# Substitutions in a nanobody directed at human NOM1

Target sequence, from human nucleolar MIF4G domain-containing protein 1 (NOM1): KKHVKGLLNRLSEPNMASISGQLEELYMAHSRKDMNDTLTSALMGACVTASAMPSRLMMEHVLLVSILHHTVGIEVGAHFLEAVVRKFDAIYKYGSEGKECDNLFTVIAHLYNFHVVQSLLIFDILKKLIGTFTEKDIELILLMLKNVGFSLRKDDALSLKELITEAQTKASGAGSEFQDQTRIRFMLETMLALKNND

Starting nanobody (VHH) sequence: EVQLVESGGGLVKPGGSLRLSCAASGFTFRSYAMAWFRQAPGKEREFVSAISYSGSTTYADSVKGRFTISRDNAKNSLYLQMNSLRAEDTAVYYCARGIPYLRSAFDYWGQGTLVTVSS

Backbone model:
């Protein structure tokens, strides 16, 4: 466990191949369950914190998951995704501290961009946020679209169009209850720009 | 109980065409990504084509332009139209169901249908 944490603490783009190779060797030398438990725990602890994490560092940690998902086996990505989903459910139900939710959403965005997860996960999350349609939900939608919007349109333009329709319908019903109508307008403008390839 | 049953395999001459079908049952078909794989004698199983829940398609380079994957959600069926068949396409073809949310991960497989391309 300390060895895995040490490797993650040293992780960077220049040493990615060396670090991933050492982790692959540990997977061959230890049980897959123990390695998956250890790696997932360490990654969640490093990436999903209340403090802001540098964007590049976050991306490098998630890129490592993608590499191992494809070189060691899909169980790496599956185990990490399970932890991510459980954390999402907890945050959505009970709230979060500081940047924890934003960091989690950024992890999910990178999992998608690095081909670990399908667009369906992104759309299901976005549909849930549109359904509850709070001010925090609007900010999370914008965060996700900033990170994956172009990729979503390229991957599944039809589902994106359907999502925009749902958002427009919900926004029409959200009249005077909302403290800041500007963010709703910006969200809709952002979505339409993605649809129109702007 | 999840079931995937392939059909449509057979003997065909080089340059010919076949259409494979996969009948799916025991799950909400339209919500899953689906794929075709193949395994030639003595070779490892290899990816042929995949189609997402929304209809987006991908193809292995070796079949791009010759094979077309499609799905009919009303009939719970997956199809593979194979044109311009070559001897190297000879294999058992398998229908596979994607694990929800994960890419390149499949949890259920059919029994396979044999395609033989031969003079």
């Amino acid at each position: 466990k300390k060895h895995v944490k040490g490797l993650l603490n040293r992780l960077s783009e220049p040493n990615m191949a060396s670090i991933s190779g050492q982790l692959e060797e540990l997977y061959m030398a230890h049980s897959r369950k123990d390695m998956n438990d250890t790696l997932t725990s360490a990654l969640m602890g490093a990436c999903v914190t209340a403090s802001a994490m540098p964007s590049r560092l976050m991306m490098e940690h998630v890129l490592l998951v993608s590499i191992l998902h494809h070189t060691v086996g899909i169980e790496v990505g599956a185990h990490f995704l399970e932890a991510v989903v459980r954390k999402f459910d907890a945050i959505y139900k009970y709230g979060s501290e500081g940047k924890e939710c934003d960091n989690l959403f950024t992890v999910i965005a990178h999992l998608y961009n690095f081909h670990v997860v399908q667009s369906l996960l992104i759309f299901d999350i976005l549909k849930k946020l549109i359904g509850t349609f709070t001010e925090k939900d609007i900010e999370l939608i914008l965060l996700m679209l900033k990170n994956v919007g172009f990729s979503l349109r390229k991957d599944d333009a039809l589902s994106l169009k359907e999502l925009i329709t749902e958002a427009q319908t919900k926004a029409s019903g959200a009249g005077s209850e909302f403290q800041d109508q500007t963010r709703i307008r910006f969200m809709l403008e952002t979505m339409l720009a993605l649809k129109n390839n702007d | 109980e999840v079931q995937l049953v392939e059909s449509g395999g057979g003997l065909v001459k080089p340059g010919g065409s076949l259409r494979l079908s996969c009948a799916a049952s025991g799950f909400t078909f339209r919500s899953y990504a689906m794929a075709w794989f193949r395994q030639a004698p003595g070779k490892e199983r290899e990816f042929v084509s995949a189609i997402s829940y929304s209809g987006s398609t991908t193809y292995a380079d070796s079949v791009k332009g010759r094979f077309t994957i499609s799905r009919d959600n009303a009939k719970n069926s997956l199809y593979l139209q194979m044109n311009s068949l070559r001897a190297e396409d000879t294999a058992v073809y398998y229908c596979a169901r994607g694990i929800p949310y994960l890419r390149s991960a499949f949890d259920y497989w059919g029994q396979g249908t044999l395609v033989t391309v031969s003079s």

The site comprises target helices and loops around the His115–Gln118 segment. In CDR3, Tyr101 and Arg103 form backbone hydrogen bonds with this segment, Leu102 rests against target Ala78 and Leu81, and Ala105 against target Ile74. CDR2 reaches target Leu120, Asp155 and Asp156.

All structures and binding effects are computed estimates, and none has been tested experimentally. Numbering is sequential along each chain and follows no antibody scheme. Residues belong to the nanobody unless assigned to the target. Each mutant is built from and compared with the template, the best design at that point.

## CDR1 and CDR3 around the target loop

The predicted binding verdict for A33T is steady, and the template is unchanged. Like alanine, threonine at this CDR1 position only grazes target Gln118. Elsewhere, Tyr53 gains hydrogen bonds to target Ser119 and the Leu120 backbone, and Leu102 meets target Val116, while Arg103 loses packing along target Val116–Gln118. These shifts may offset one another.

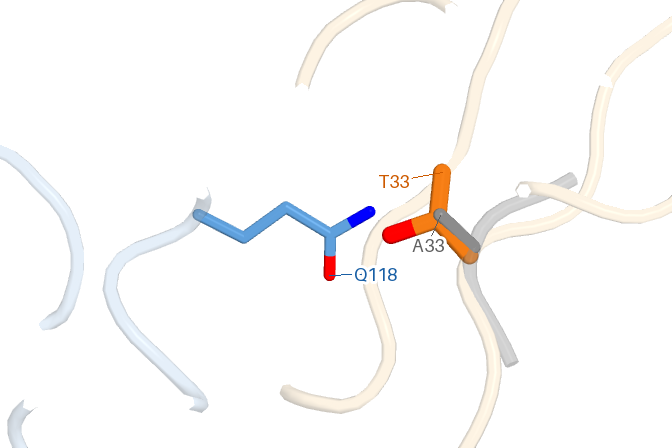
A33T is shown beside target Gln118, with the old side chain gray, the new one orange and the target blue. Here and below, any dashes link polar atoms that lie close in one sampled model; the text counts only contacts that most of the models share.

The F27S/R30S/S104E mutant is predicted to be a weaker binder than the template and is set aside. Phe27 and Arg30 in CDR1 have no persistent target contact, and Ser104 in CDR3 only brushes target Ile74. The mutant cannot be placed reliably on the target, so contacts do not identify the cause. Removing Phe27, which often supports the CDR1 fold, is one possibility.

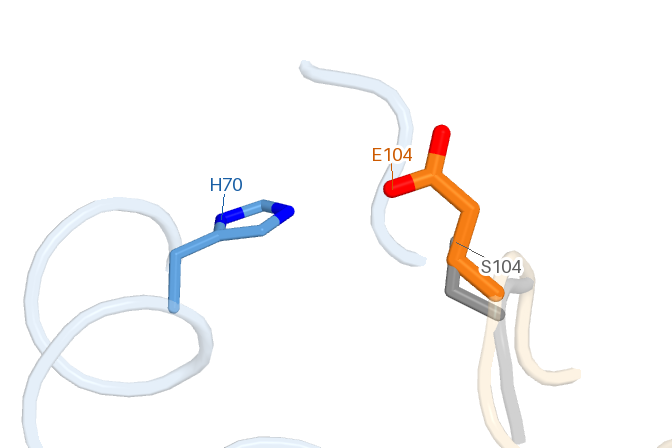
S104E is shown with target His70.

In a word, the prediction for R103I is worse, so arginine stays. In the template, Arg103 lies along target His115–Gln118, hydrogen bonds to target His69, Val116 and Val117, and forms a salt bridge with target Asp155. No dependable bound structure emerges with isoleucine. Being shorter, branched and uncharged, it probably cannot match arginine's reach along the loop.

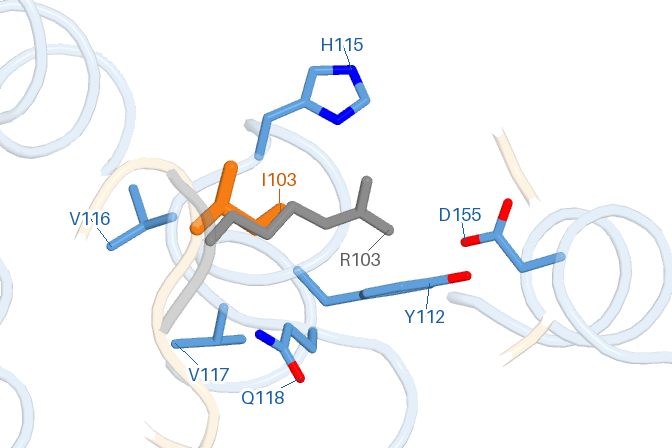
R103I is shown with target Tyr112, His115, Val116, Val117, Gln118 and Asp155.

## CDR1 beside target Leu120 and Asp124

The S31R/Y108V mutant is computed to be an improved binder and becomes the template. Whereas Ser31 only skims target Leu120, Arg31 packs against it and forms a salt bridge with target Asp124. Arginine suits this patch, offering an aliphatic stem to the leucine and a positive tip to the carboxylate. Tyr53 also gains a hydrogen bond to target Ser119, while Ser54 loses one to target Asp156. Position 108 in CDR3 makes no stable target contact with either side chain, although an indirect contribution is possible.

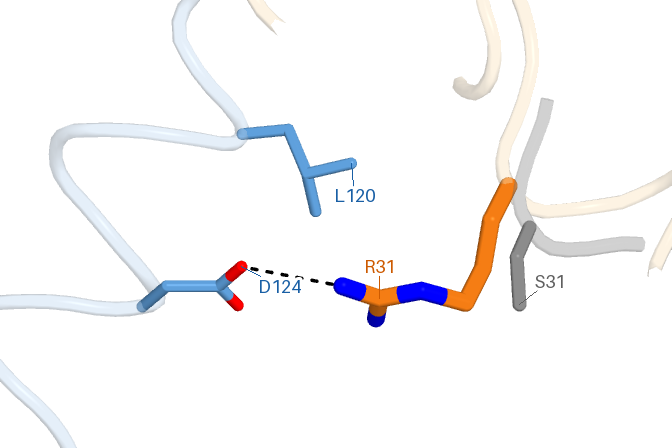
S31R is shown with target Leu120 and Asp124.

The R31T form is predicted to perform worse than the template, which keeps Arg31. Threonine loses the salt bridge and retains only a marginal contact with target Leu120. In CDR2, Tyr53 exchanges target Ser119 for Ser159 as a hydrogen-bond partner, and Ser54 trades packing for a hydrogen bond at target Asp156. This single substitution supports the inference that arginine's length and charge matter here.

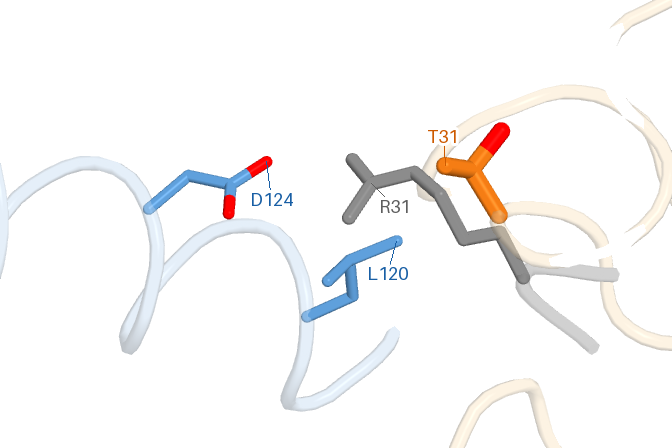
R31T is shown with target Leu120 and Asp124.

## The interface rim and the framework

For S52T, the computed effect on binding is neutral, and the template stands. Neither side chain at this CDR2 position engages the target consistently, which may explain why the added methyl group is tolerated. Arg31 loses its packing against target Leu120 without an evident cost.

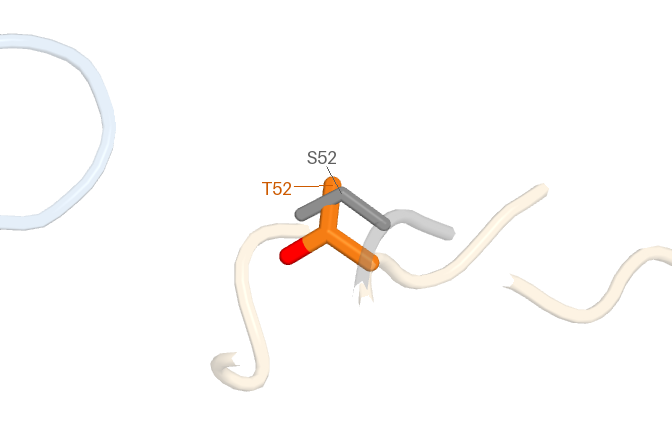
S52T is shown, with no target residue near enough to draw.

With R30S/A33S/V108Y, predicted binding worsens, and the mutant is not retained. Ser33 turns a glancing contact with target Gln118 into a hydrogen bond, while positions 30 and 108 still lack regular target contacts. The contacts do not explain the decline, but they show that a mutant can gain a hydrogen bond and still fare worse.

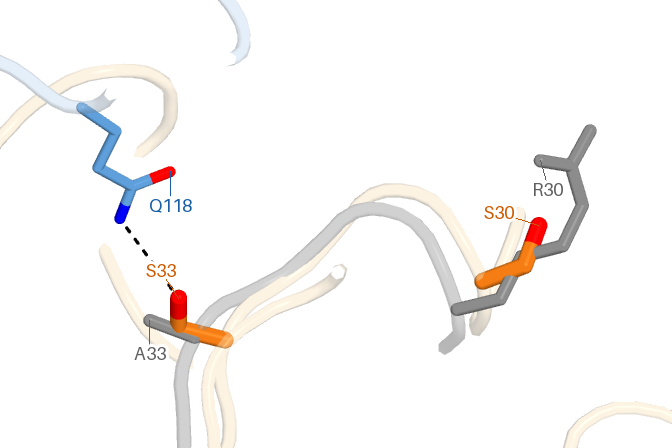
A33S and R30S are shown with target Gln118.

The R30S/S52T mutant is expected to bind neither more strongly nor more weakly than the template, which remains in place. Neither position holds a target contact before or after substitution. Tolerance of R30S here suggests that the preceding decline involves A33S, the return of Tyr108, or their combination.

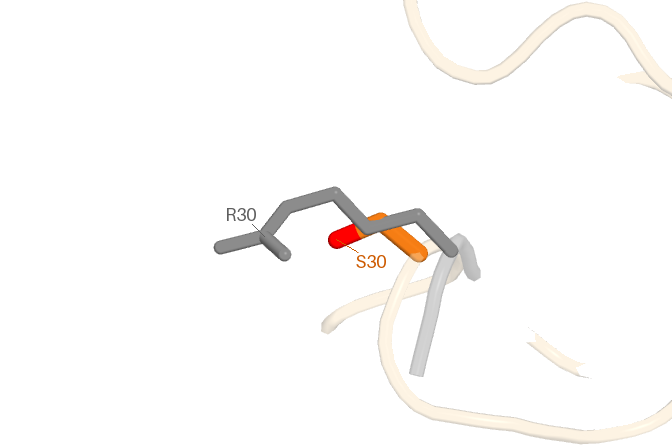
R30S is shown, with no target residue within drawing range.

The prediction for K64E/S104D is, in short, slightly better, and both substitutions enter the template. Framework position 64 has no lasting target contact in either form, and Asp104, like serine, only brushes target His70 and Ile74. Both substitutions make the nanobody more negative, but the contacts do not account for the small gain, and neither can be credited alone.

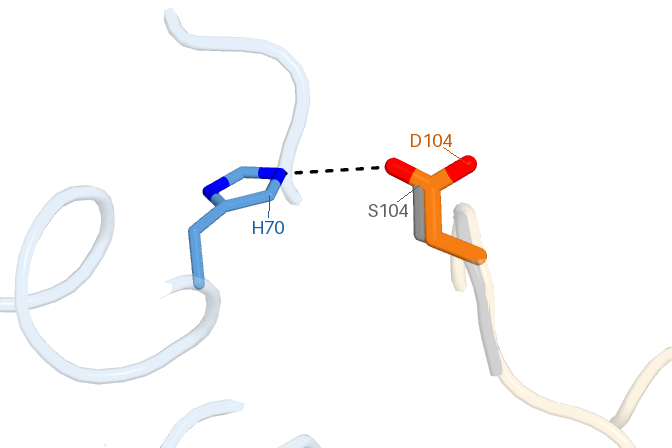
S104D is shown with target His70.

## The central contacts of CDR2 and CDR3

The A33N/Y53W/Y101L mutant is modeled as a severely impaired binder and is discarded. Asn33 packs more closely on target Gln118 than alanine does. Trp53 keeps contact with target Ser119 and Leu120 and reaches target Phe123, but lacks tyrosine's hydrogen bonds to target Asp156 and the Leu120 backbone. Leu101 preserves the backbone bond to target Gln118 and the packing against target Leu120 and Leu121, yet no longer engages target Asp124.

Nearby, the contacts of Ser54 and Ser56 rearrange, Ile99 meets target Ile74, and Leu102 loses target Leu81. Loss of the tyrosines' hydrogen bonds to the two target aspartates plausibly contributes to the large decline, although the substitutions are not separated.

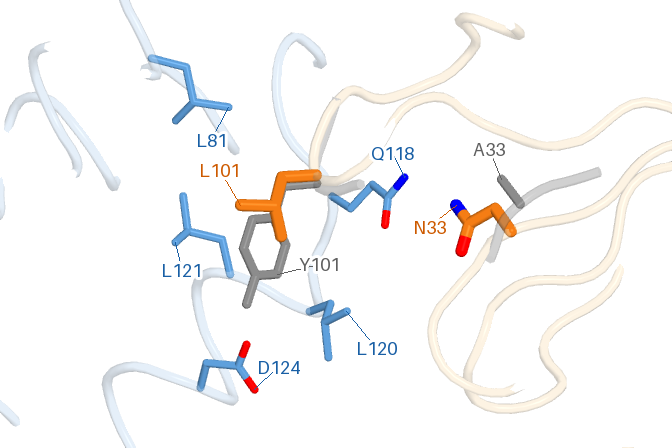
Y101L and A33N are shown with target Leu81, Gln118, Leu120, Leu121 and Asp124.

The A33V/Y53F/Y101L/L102Y form is predicted to perform far worse than the template and is also dropped. Its bound position is too uncertain to assign contacts. Phe53 and Leu101 lack the hydroxyl groups suited to target Asp156 and Asp124, Val33 adds bulk near target Gln118, and Tyr102 may crowd the surface that leucine occupies at target Ala78 and Leu81. Y101L is shared with the previous mutant, but both also replace Ala33 and Tyr53, so the cause remains unresolved.

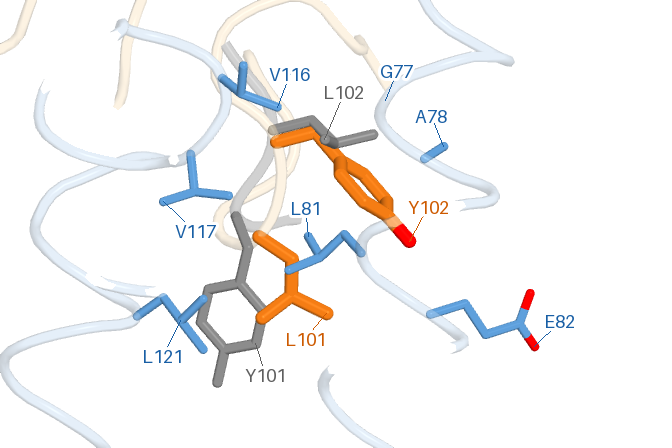
L102Y and Y101L are shown with target Gly77, Ala78, Leu81, Glu82, Val116, Val117 and Leu121.

## Positions flanking the central contacts

For R30S/A33T/S52T/R97K/P100I, the computed effect on binding is slightly favorable, and this mutant becomes the template. Thr33 hydrogen bonds to target Gln118, which alanine only grazes. In CDR3, Ile100 lightly touches target Leu81 and Leu120, where proline has no sustained contact. Positions 30, 52 and 97 remain unengaged. Tyr53 loses packing against target Ser119, and Ser54 loses a hydrogen bond to the target Asp155 backbone. The new contacts may supply the gain, but A33T alone is neutral in the starting design, and no single substitution can be credited.

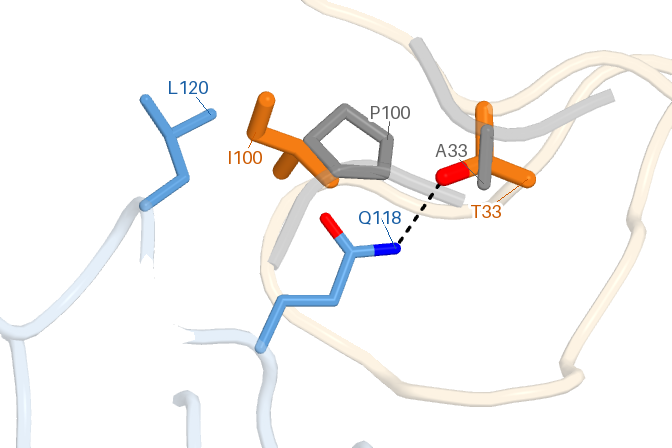
A33T and P100I are shown with target Gln118 and Leu120.

With T58D/E64K/K97R, predicted binding holds steady, and the template is kept. Position 58 in CDR2 and the two reverted positions lack stable target contacts in either form. Leu102 gains packing against target His69 and Gly77, and Arg103 a hydrogen bond to the target Val117 backbone, without a net benefit.

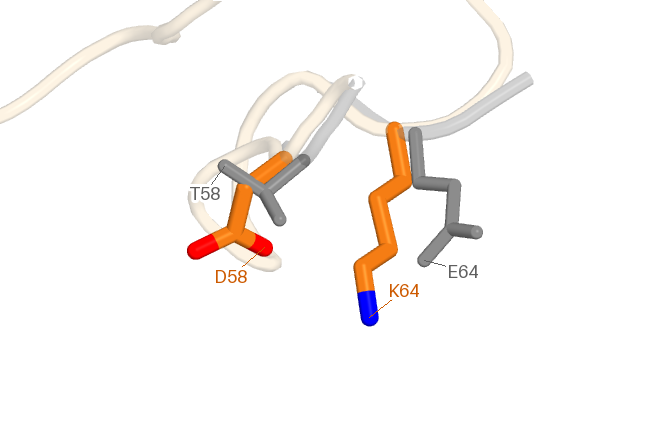
T58D and E64K are shown, with no target residue close enough to include.

The T52Y/K97R mutant is predicted to be neither a stronger nor a weaker binder than the template and is not adopted. Tyr52 just reaches target Gln118, unlike threonine, while position 97 stays uninvolved. So slight a contact probably adds little.

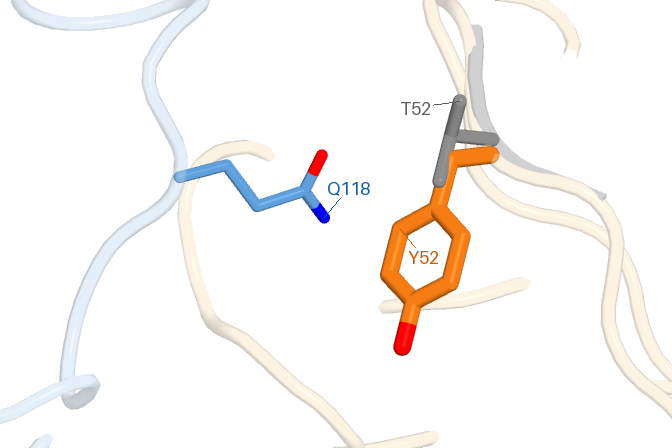
T52Y is shown with target Gln118.

## The complete interface

The best design carries R30S/S31R/A33T/S52T/K64E/R97K/P100I/S104D/Y108V. It is predicted to bind far better than the starting nanobody, with moderate confidence in the modeled interface.

Final sequence: EVQLVESGGGLVKPGGSLRLSCAASGFTFSRYTMAWFRQAPGKEREFVSAITYSGSTTYADSVEGRFTISRDNAKNSLYLQMNSLRAEDTAVYYCAKGIIYLRDAFDVWGQGTLVTVSS

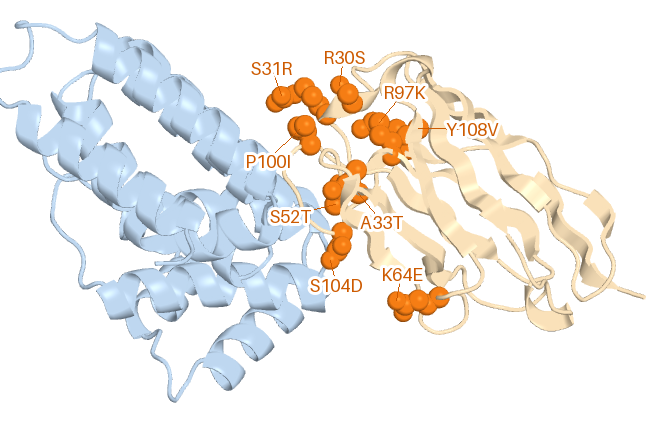
The final complex is shown with the target pale blue, the nanobody pale orange and the side chains that differ from the start as orange spheres.

The predictions favor a CDR3 that pairs its backbone with target Val116 and Gln118. Within it, the long Arg103 side chain follows the target loop, while the aliphatic Leu102 and Ala105 cover the neighboring helix. Around target Leu120, the favored side chains combine packing with a polar tip: Arg31 and Tyr101 toward target Asp124, and Tyr53 toward target Ser119 and Asp156. Thr33, Glu64, Ile100, Asp104 and Val108 accompany gains, but only in combinations, and positions 30, 52 and 97 appear permissive.

The predictions argue against short, uncharged replacements for Arg31 or Arg103, and most strongly against the combinations that replace both Tyr53 and Tyr101. They favor preserving these contacts over simply adding new ones.